Side-chain changes in a minibinder against a DUF2249 protein

This site on a DUF2249 domain-containing protein from Campylobacterota poses a problem of mixed chemistry. Its β-strands and adjoining loops present hydrophobic side chains among acidic and other polar ones, so a binder has to cover nonpolar surface while leaving polar groups with either water or a partner.

The target sequence is MNIENSTPIKVENATVEFVKGTMGPITTYLFDTTKGGHPMVNAMAGLAILKENEQLIMLNHCPPSGLYPKIADEFDYIDHELPNGVTQIVFSKKSNATNITDFSATSCSGGCG

The 63-residue starting binder is PPLTPEERRRARLLRKVMRFLERQGFPELAPEVIRRMETEPSYESAPVNVVELVAERRKARRQ

Predicted starting complex, target first:
Amino acid sequence: MNIENSTPIKVENATVEFVKGTMGPITTYLFDTTKGGHPMVNAMAGLAILKENEQLIMLNHCPPSGLYPKIADEFDYIDHELPNGVTQIVFSKKSNATNITDFSATSCSGGCG
Amino acid sequence: PPLTPEERRRARLLRKVMRFLERQGFPELAPEVIRRMETEPSYESAPVNVVELVAERRKARRQ
Repeated sequence: MNIENSTPIKVENATVEFVKGTMGPITTYLFDTTKGGHPMVNAMAGLAILKENEQLIMLNHCPPSGLYPKIADEFDYIDHELPNGVTQIVFSKKSNATNITDFSATSCSGGCG
Repeated sequence: PPLTPEERRRARLLRKVMRFLERQGFPELAPEVIRRMETEPSYESAPVNVVELVAERRKARRQ
């Protein structure tokens, strides 16, 4: 999987590097918290900038299950385990979603994330 | 015979993709998505390709 023309970008509140590029016609963001870096904080930071018809790719050591109920009204996702054990999560913004997500709700009460 | 770890991962991903298509309102894309996943040597890009396909079809339907 390769993101075309990827460049590092600054994302407000992020603690790891994000890259921005394209996959086909779709603007694509990517960040990697498999080595640490507060998965929930960075996921919320990325989701706050994600627009309709864009996608955000998160790489983590496991699915961020504590995140999903906090964002489910506004975002959809597909998560799966790669052969190397890394979890890939692809987020997209729901059509006709309202901006009701509290992106500052980054505390984890349990599970991964 | 029991599925290999790779076959299990692929089956789980397919189920997640089908649910995603239903939530997005594009269950009719299932045959095309299955075909793409069968011909793609790396299933790692399947979720990205599915999200891209849905975005393109929503844009076309909107028009």

All structures and outcomes here are computed rather than measured, so each statement about binding is a prediction drawn from a modelled interface.

At the start, helix 1 of the binder lies along the target strand from Asp76 to Glu81, while helix 3 covers target residues including Met23, Ile57 and Val90. Every mutation is in the binder. Each mutant is made from and compared with the reference, the best design so far.

K16Y, in helix 1, is disfavored by the calculation. Binder Lys16 forms a salt bridge with target Asp79, which a neutral tyrosine cannot replace. The missing charge is a plausible cause, although the mutant's placement is too uncertain to show what the ring does.

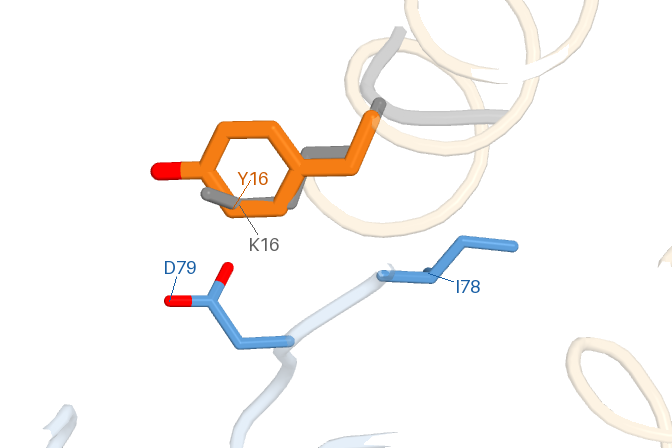
K16Y beside target Ile78 and Asp79, with the old side chain in gray, the new one in orange and target residues in blue. Each close-up shows one of several predicted models, with close polar atoms joined by dashes; the text goes by what most predictions agree on, which may be fewer bonds.

E6K is predicted to be harmless but no improvement, and is not kept. Neither glutamate nor lysine at this helix 1 position holds a lasting contact with the target. Elsewhere, binder Arg62 gains a salt bridge to target Glu52, and binder Glu44 leaves target Leu82.

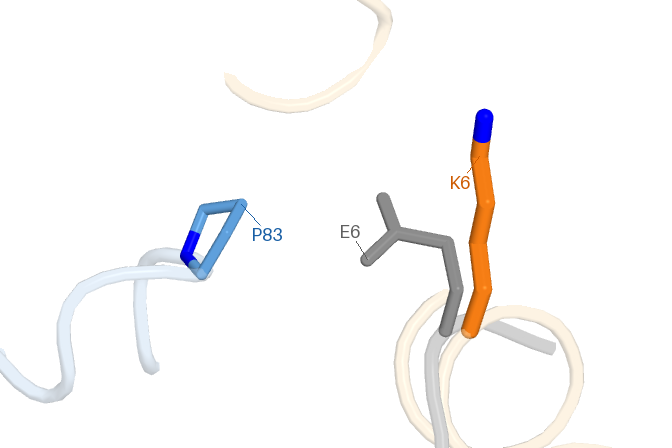
E6K, shown with target Pro83.

F20L+V48L leaves the prediction about level, so the starting design remains the reference. In helix 1, Leu20 rests against target Asp76 and Ile78 as phenylalanine does. In helix 3, Leu48 keeps target Met23 and Ile57 and adds Val90. However, binder Val51 gives up that same Val90 and binder Glu56 loses target Pro25, suggesting that packing is merely redistributed.

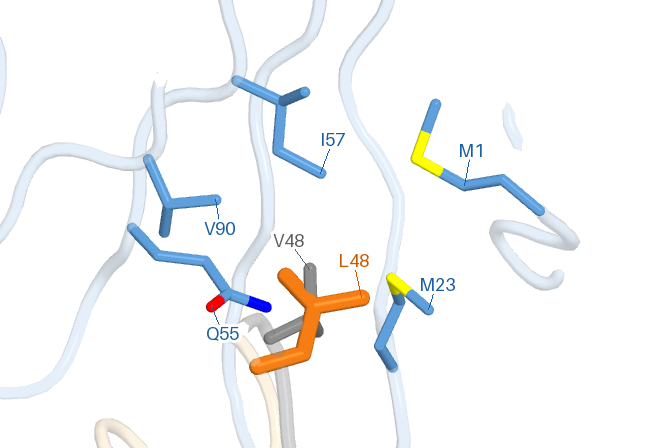
V48L among target Met1, Met23, Gln55, Ile57 and Val90.

By the model, E6A+P47L is far less likely to bind. Binder Glu6 has no steady partner, whereas Pro47 in helix 3 sits against target Ile78, His80 and Val90. The mutant cannot be placed reliably. A leucine too large for the proline's space is the likelier culprit, but neither mutation is tested alone.

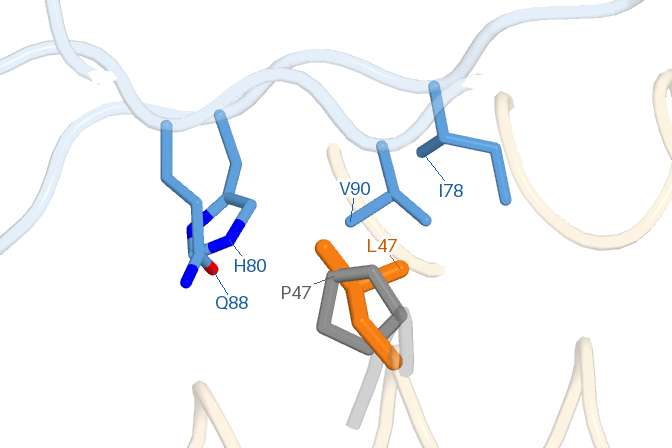
P47L with target Ile78, His80, Gln88 and Val90.

E52S, in helix 3, is favored by the calculation and becomes the reference. The binder's glutamate lies against target Pro25 and Ile26. Serine keeps Ile26 and adds a hydrogen bond to target Gln55, while binder Glu44 picks up target Met1. A small, neutral hydroxyl probably suits this partly hydrophobic spot better than a carboxylate, which is costly to pull out of water.

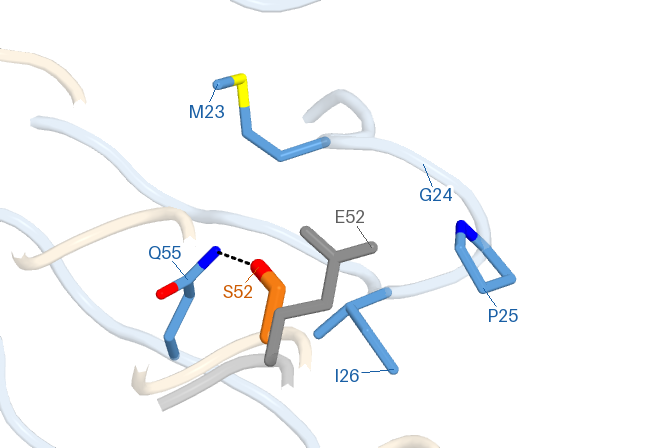
E52S near target Met23, Gly24, Pro25, Ile26 and Gln55.

L13M+N49T is predicted to be harmful. In helix 1, methionine meets target His80 as leucine does, and in helix 3, threonine drops asparagine's faint contact with target Met23. The clearer losses lie elsewhere: binder Glu44 loses target Met1 and its backbone hydrogen bond to target Gln88, and binder Ser52 leaves target Ile26. Either mutation could be responsible.

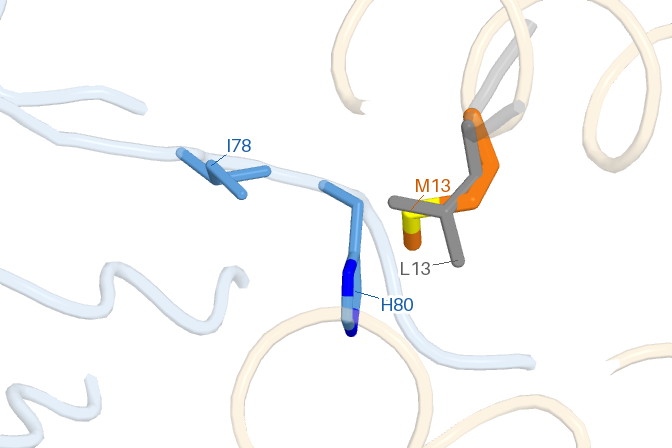
L13M beside target Ile78 and His80.

The calculation is indifferent to S45N, which is set aside. Ser45 in helix 3 has no stable target contact, and asparagine only grazes target Met1, while binder Glu44 loses its own contact with that methionine.

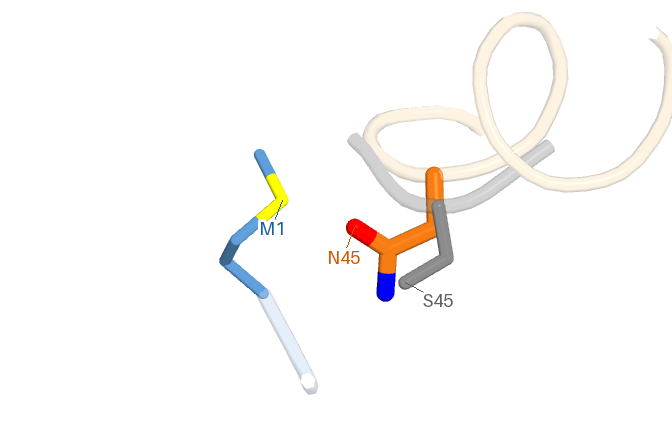
S45N next to target Met1.

R9Y+K59I is predicted to be helpful, and both mutations are carried forward. Arg9 in helix 1 only brushes target Glu81 and Pro83, whereas tyrosine lies against Glu81 and hydrogen-bonds to its backbone and to target His80. In helix 3, isoleucine retains lysine's contact with target Asn53. The gain comes despite binder Pro47 losing target Val90 and binder Ser52 losing its bond to target Gln55. Tyrosine's new bonds are an appealing explanation, but its share is not isolated.

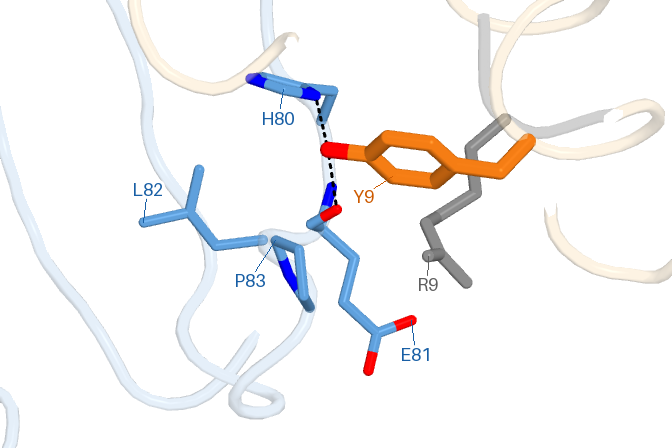
R9Y alongside target His80, Glu81, Leu82 and Pro83.

The calculation strongly disfavors K16H+F20A, and gives it no dependable pose. In the reference, binder Lys16 engages both the carboxylate and the backbone of target Asp79, and binder Phe20 covers target Asp76 and Ile78. Histidine is shorter than lysine and mostly uncharged, and alanine lacks the ring, so helix 1 probably loses neighboring supports together.

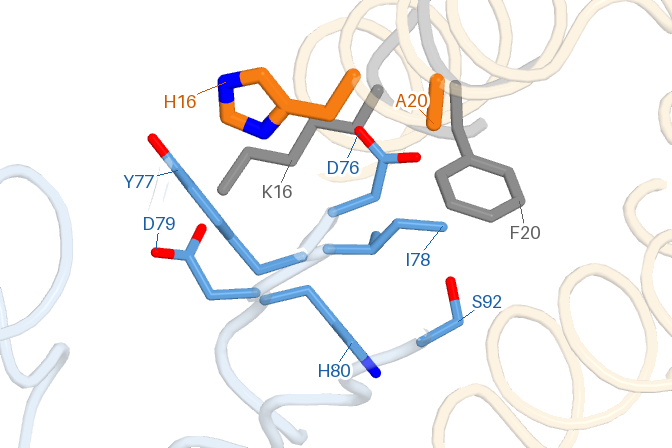
K16H+F20A with target Asp76 through His80 and Ser92.

F20A alone is also predicted to be very harmful. Alanine still touches target Ile78 but not Asp76, which also loses its salt bridge to binder Arg23 and its hydrogen bond to binder Gln24. New packing by binder Lys16, Gln24 and Pro47 does not compensate. Since leucine is tolerated here in an earlier mutant, the polar network seems to need suitably shaped bulk more than aromaticity.

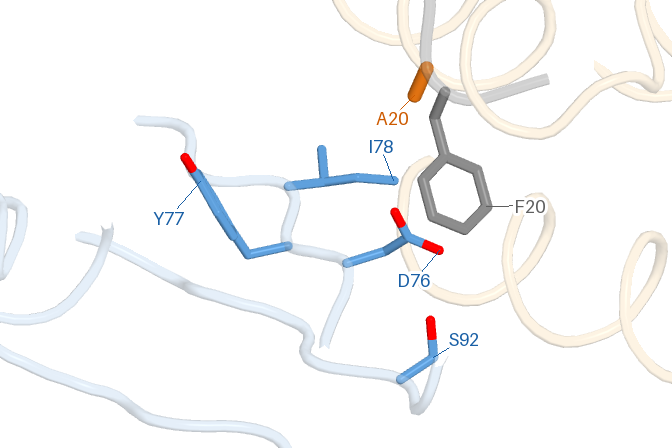
F20A facing target Asp76, Tyr77, Ile78 and Ser92.

S45T comes out neutral in the model and is not adopted. In this reference, binder Ser45 hydrogen-bonds to the backbone of target Met1, which threonine merely skims. Binder Ser52 regains its bond to target Gln55, perhaps offsetting the loss.

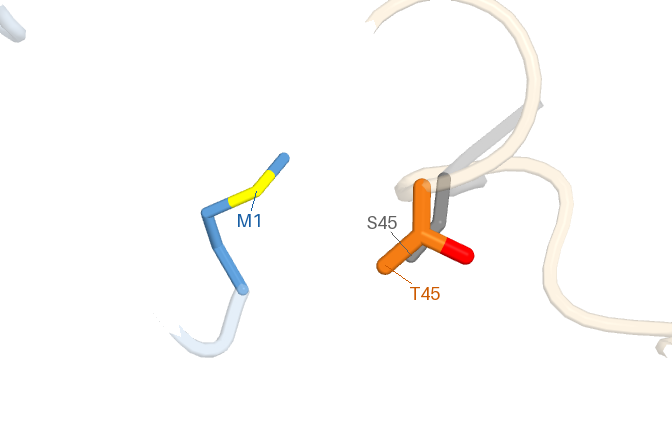
S45T next to target Met1.

V48P+E56Q is more likely to bind, by the model, and becomes the reference. Both positions are in helix 3. Val48 touches target Met1, Met23 and Ile57; proline gives up Met1, keeps the others, adds target Gln88 and Val90, and hydrogen-bonds through its backbone to target Gln55. Binder Ser52 gains a bond to the backbone of target Met23. Gln56 lies on target Pro25 and Ile26 as glutamate does, but without the charge. A snug proline ring, a neutral group beside a nonpolar loop, or both may explain the gain.

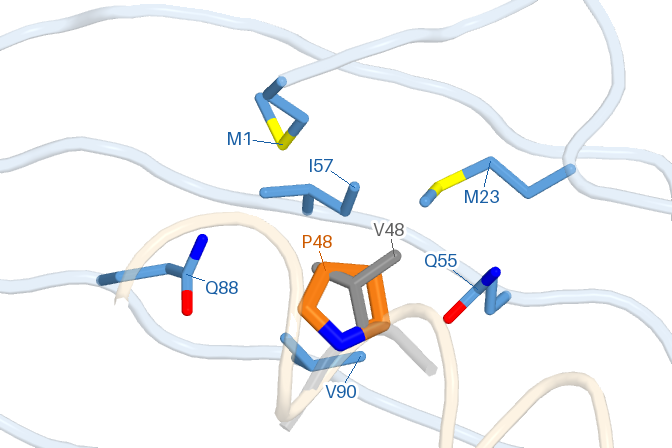
V48P among target Met1, Met23, Gln55, Ile57, Gln88 and Val90.

Q24N+Y43F is predicted to be harmless, with no gain to carry forward. The shorter amide in helix 1 still hydrogen-bonds to target Asp76. In helix 3, Tyr43 rests on target Pro83, while phenylalanine has only glancing contact with it and with target His80, so the hydroxyl appears dispensable.

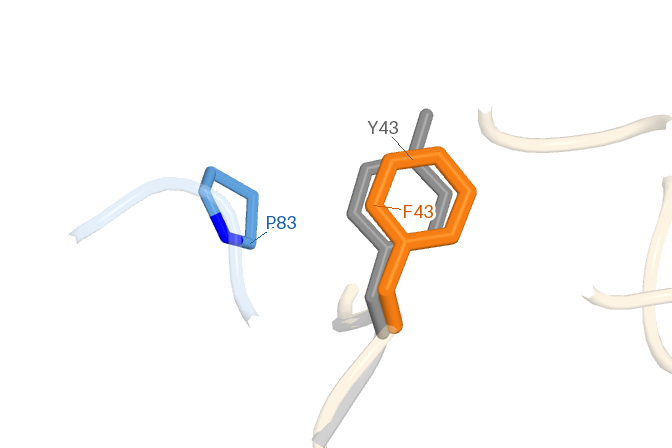
Y43F beside target Pro83.

Y9V+Q56R is heavily disfavored by the calculation. Valine has neither the reach nor the hydroxyl of binder Tyr9, and loses the hydrogen bonds to target His80 and Glu81 along with the packing against target Pro83. Binder Lys16 and Arg23 also lose packing against target Asp79 and Asp76, respectively. Binder Arg56 keeps target Pro25 and Ile26, so the contacts point toward position 9, though the added charge may contribute.

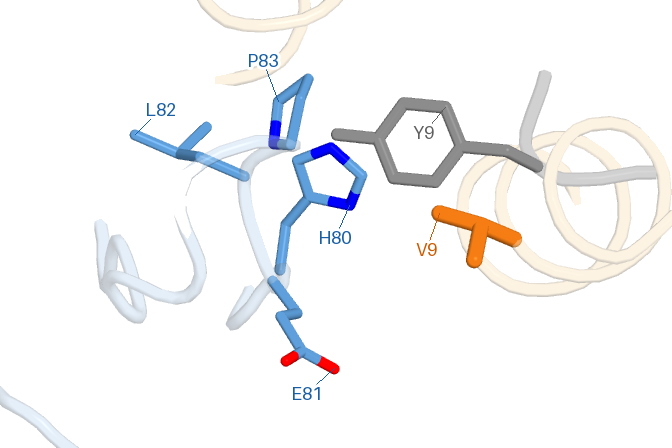
Y9V alongside target His80, Glu81, Leu82 and Pro83.

S45N, made on the current reference, again leaves the prediction essentially unchanged and is not kept. Serine lightly touches target Met1, Asn2 and Met23, while asparagine settles against Asn2 and bonds to its backbone. A hydrogen bond near the end of a chain may be worth little more than the bonds to water it replaces.

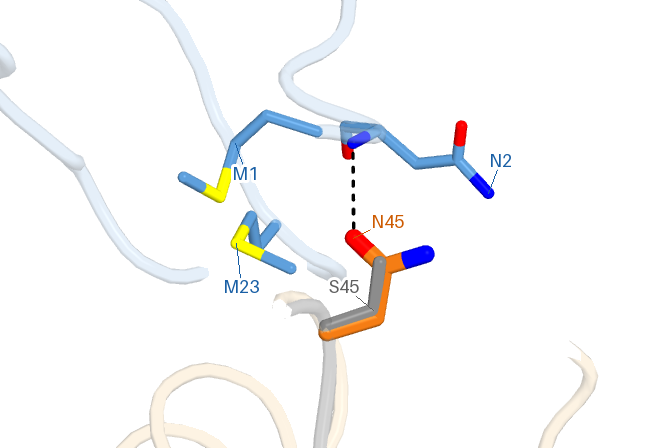
S45N with target Met1, Asn2 and Met23.

With Q56M+R58K, the model finds binding much less likely. In helix 3, Gln56 lies against target Pro25 and Ile26, and Arg58 hydrogen-bonds to target Ser95; neither replacement holds a steady contact. Farther away, binder Tyr9 loses its bond to target His80, and binder Arg23 and Glu44 lose packing. The whole binder may shift, even though its charge is conserved.

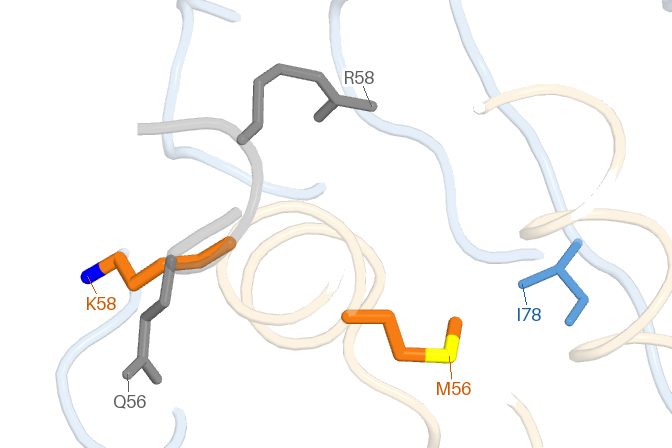
Q56M+R58K with target Ile78, the old binder overlaid on the new pose.

E44T+Q56I is predicted to be severely harmful. Glu44 in helix 3 lies against target Met1 and Leu82 and bonds through its backbone to target Gln88, while binder Gln56 covers target Pro25 and Ile26. Both replacements are shorter and β-branched, which could spoil reach or helix geometry, but there is no trustworthy pose to check this against.

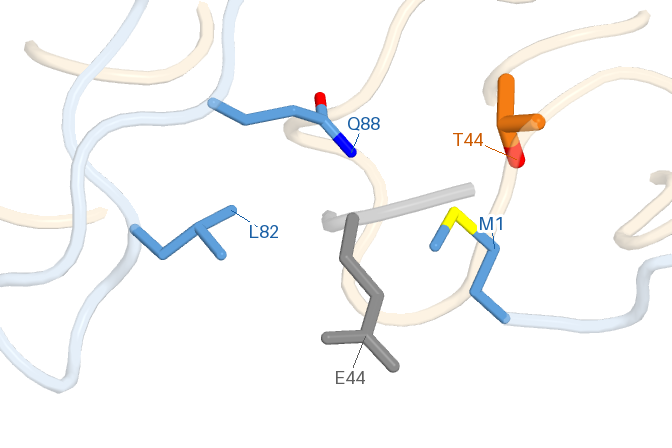
E44T overlaid on the earlier design's pose, with target Met1, Leu82 and Gln88.

The calculation sharply disfavors F20I+S52N. Binder Ile20 keeps target Ile78 but loses Asp76, as alanine does, and binder Lys16 and Arg23 lose packing against the target's aspartates. Binder Asn52 preserves serine's contact with target Ile26 and its bond to the Met23 backbone, and adds packing on Met23. The echo of F20A suggests that isoleucine's shape fits poorly, although a cost from asparagine cannot be excluded.

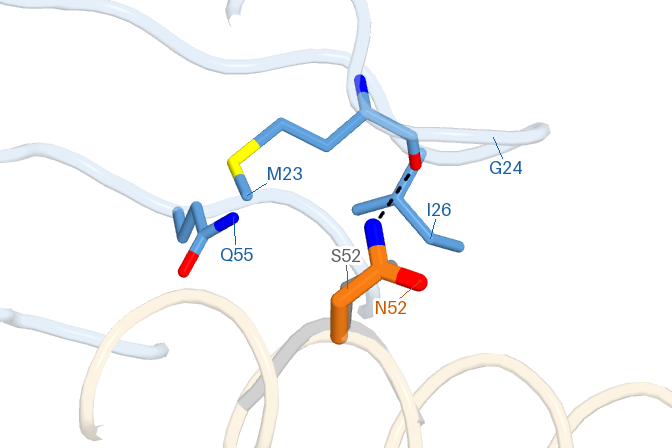
S52N near target Met23, Gly24, Ile26 and Gln55.

E44F+Q56W is far less likely to bind, by the model. Large rings replace the flexible side chains that meet target Met1 and Leu82 at one position and target Pro25 and Ile26 at the other. Crowding is plausible, but the mutant has no well-defined placement, so contacts cannot explain the result.

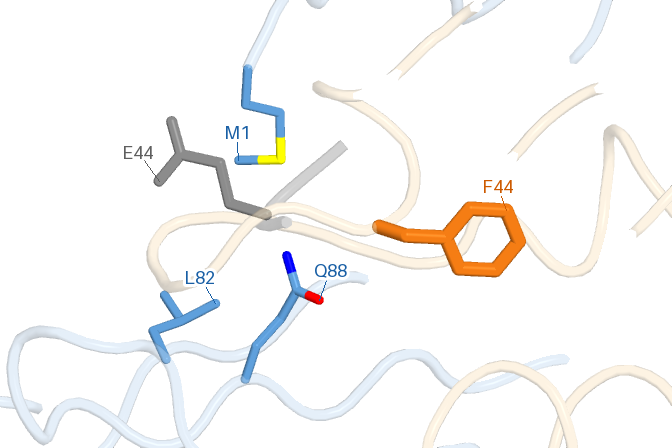
E44F overlaid on the earlier design's pose, with target Met1, Leu82 and Gln88.

The best design overall is R9Y+V48P+E52S+E56Q+K59I. The calculation favors it by a wide margin over the start, and its interface is predicted with confidence.

Its sequence is PPLTPEERYRARLLRKVMRFLERQGFPELAPEVIRRMETEPSYESAPPNVVSLVAQRRIARRQ

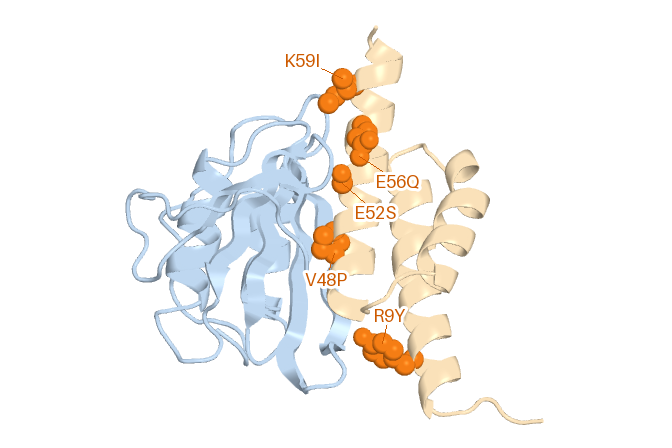
The final complex, with the target in pale blue, the binder in pale orange and the side chains that differ from the start as orange spheres.

On helix 1, the predictions favor side chains matched to the target's acidic strand: Tyr9 for hydrogen bonds to target His80 and the Glu81 backbone, a positive Lys16 for target Asp79, and phenylalanine, or possibly leucine, at position 20 over target Asp76 and Ile78. That bulk appears to support the bonds from binder Arg23 and an amide at position 24 to target Asp76.

On helix 3, they favor compact Pro47 and Pro48 against the hydrophobic strand surface, with a small Ser52 and a neutral Gln56 beside target Ile26. Binder Glu44, Arg58 and Ile59 complete this face, while binder positions 6 and 45 offer little in the substitutions tried. The predictions argue against losing the charge at binder position 16 or trimming position 20 to alanine. Less certainly, because the evidence comes from paired mutations, they also argue against valine at 9, isoleucine at 20, leucine at 47, lysine at 58, β-branched or aromatic residues at 44 and 56, and arginine or methionine at 56.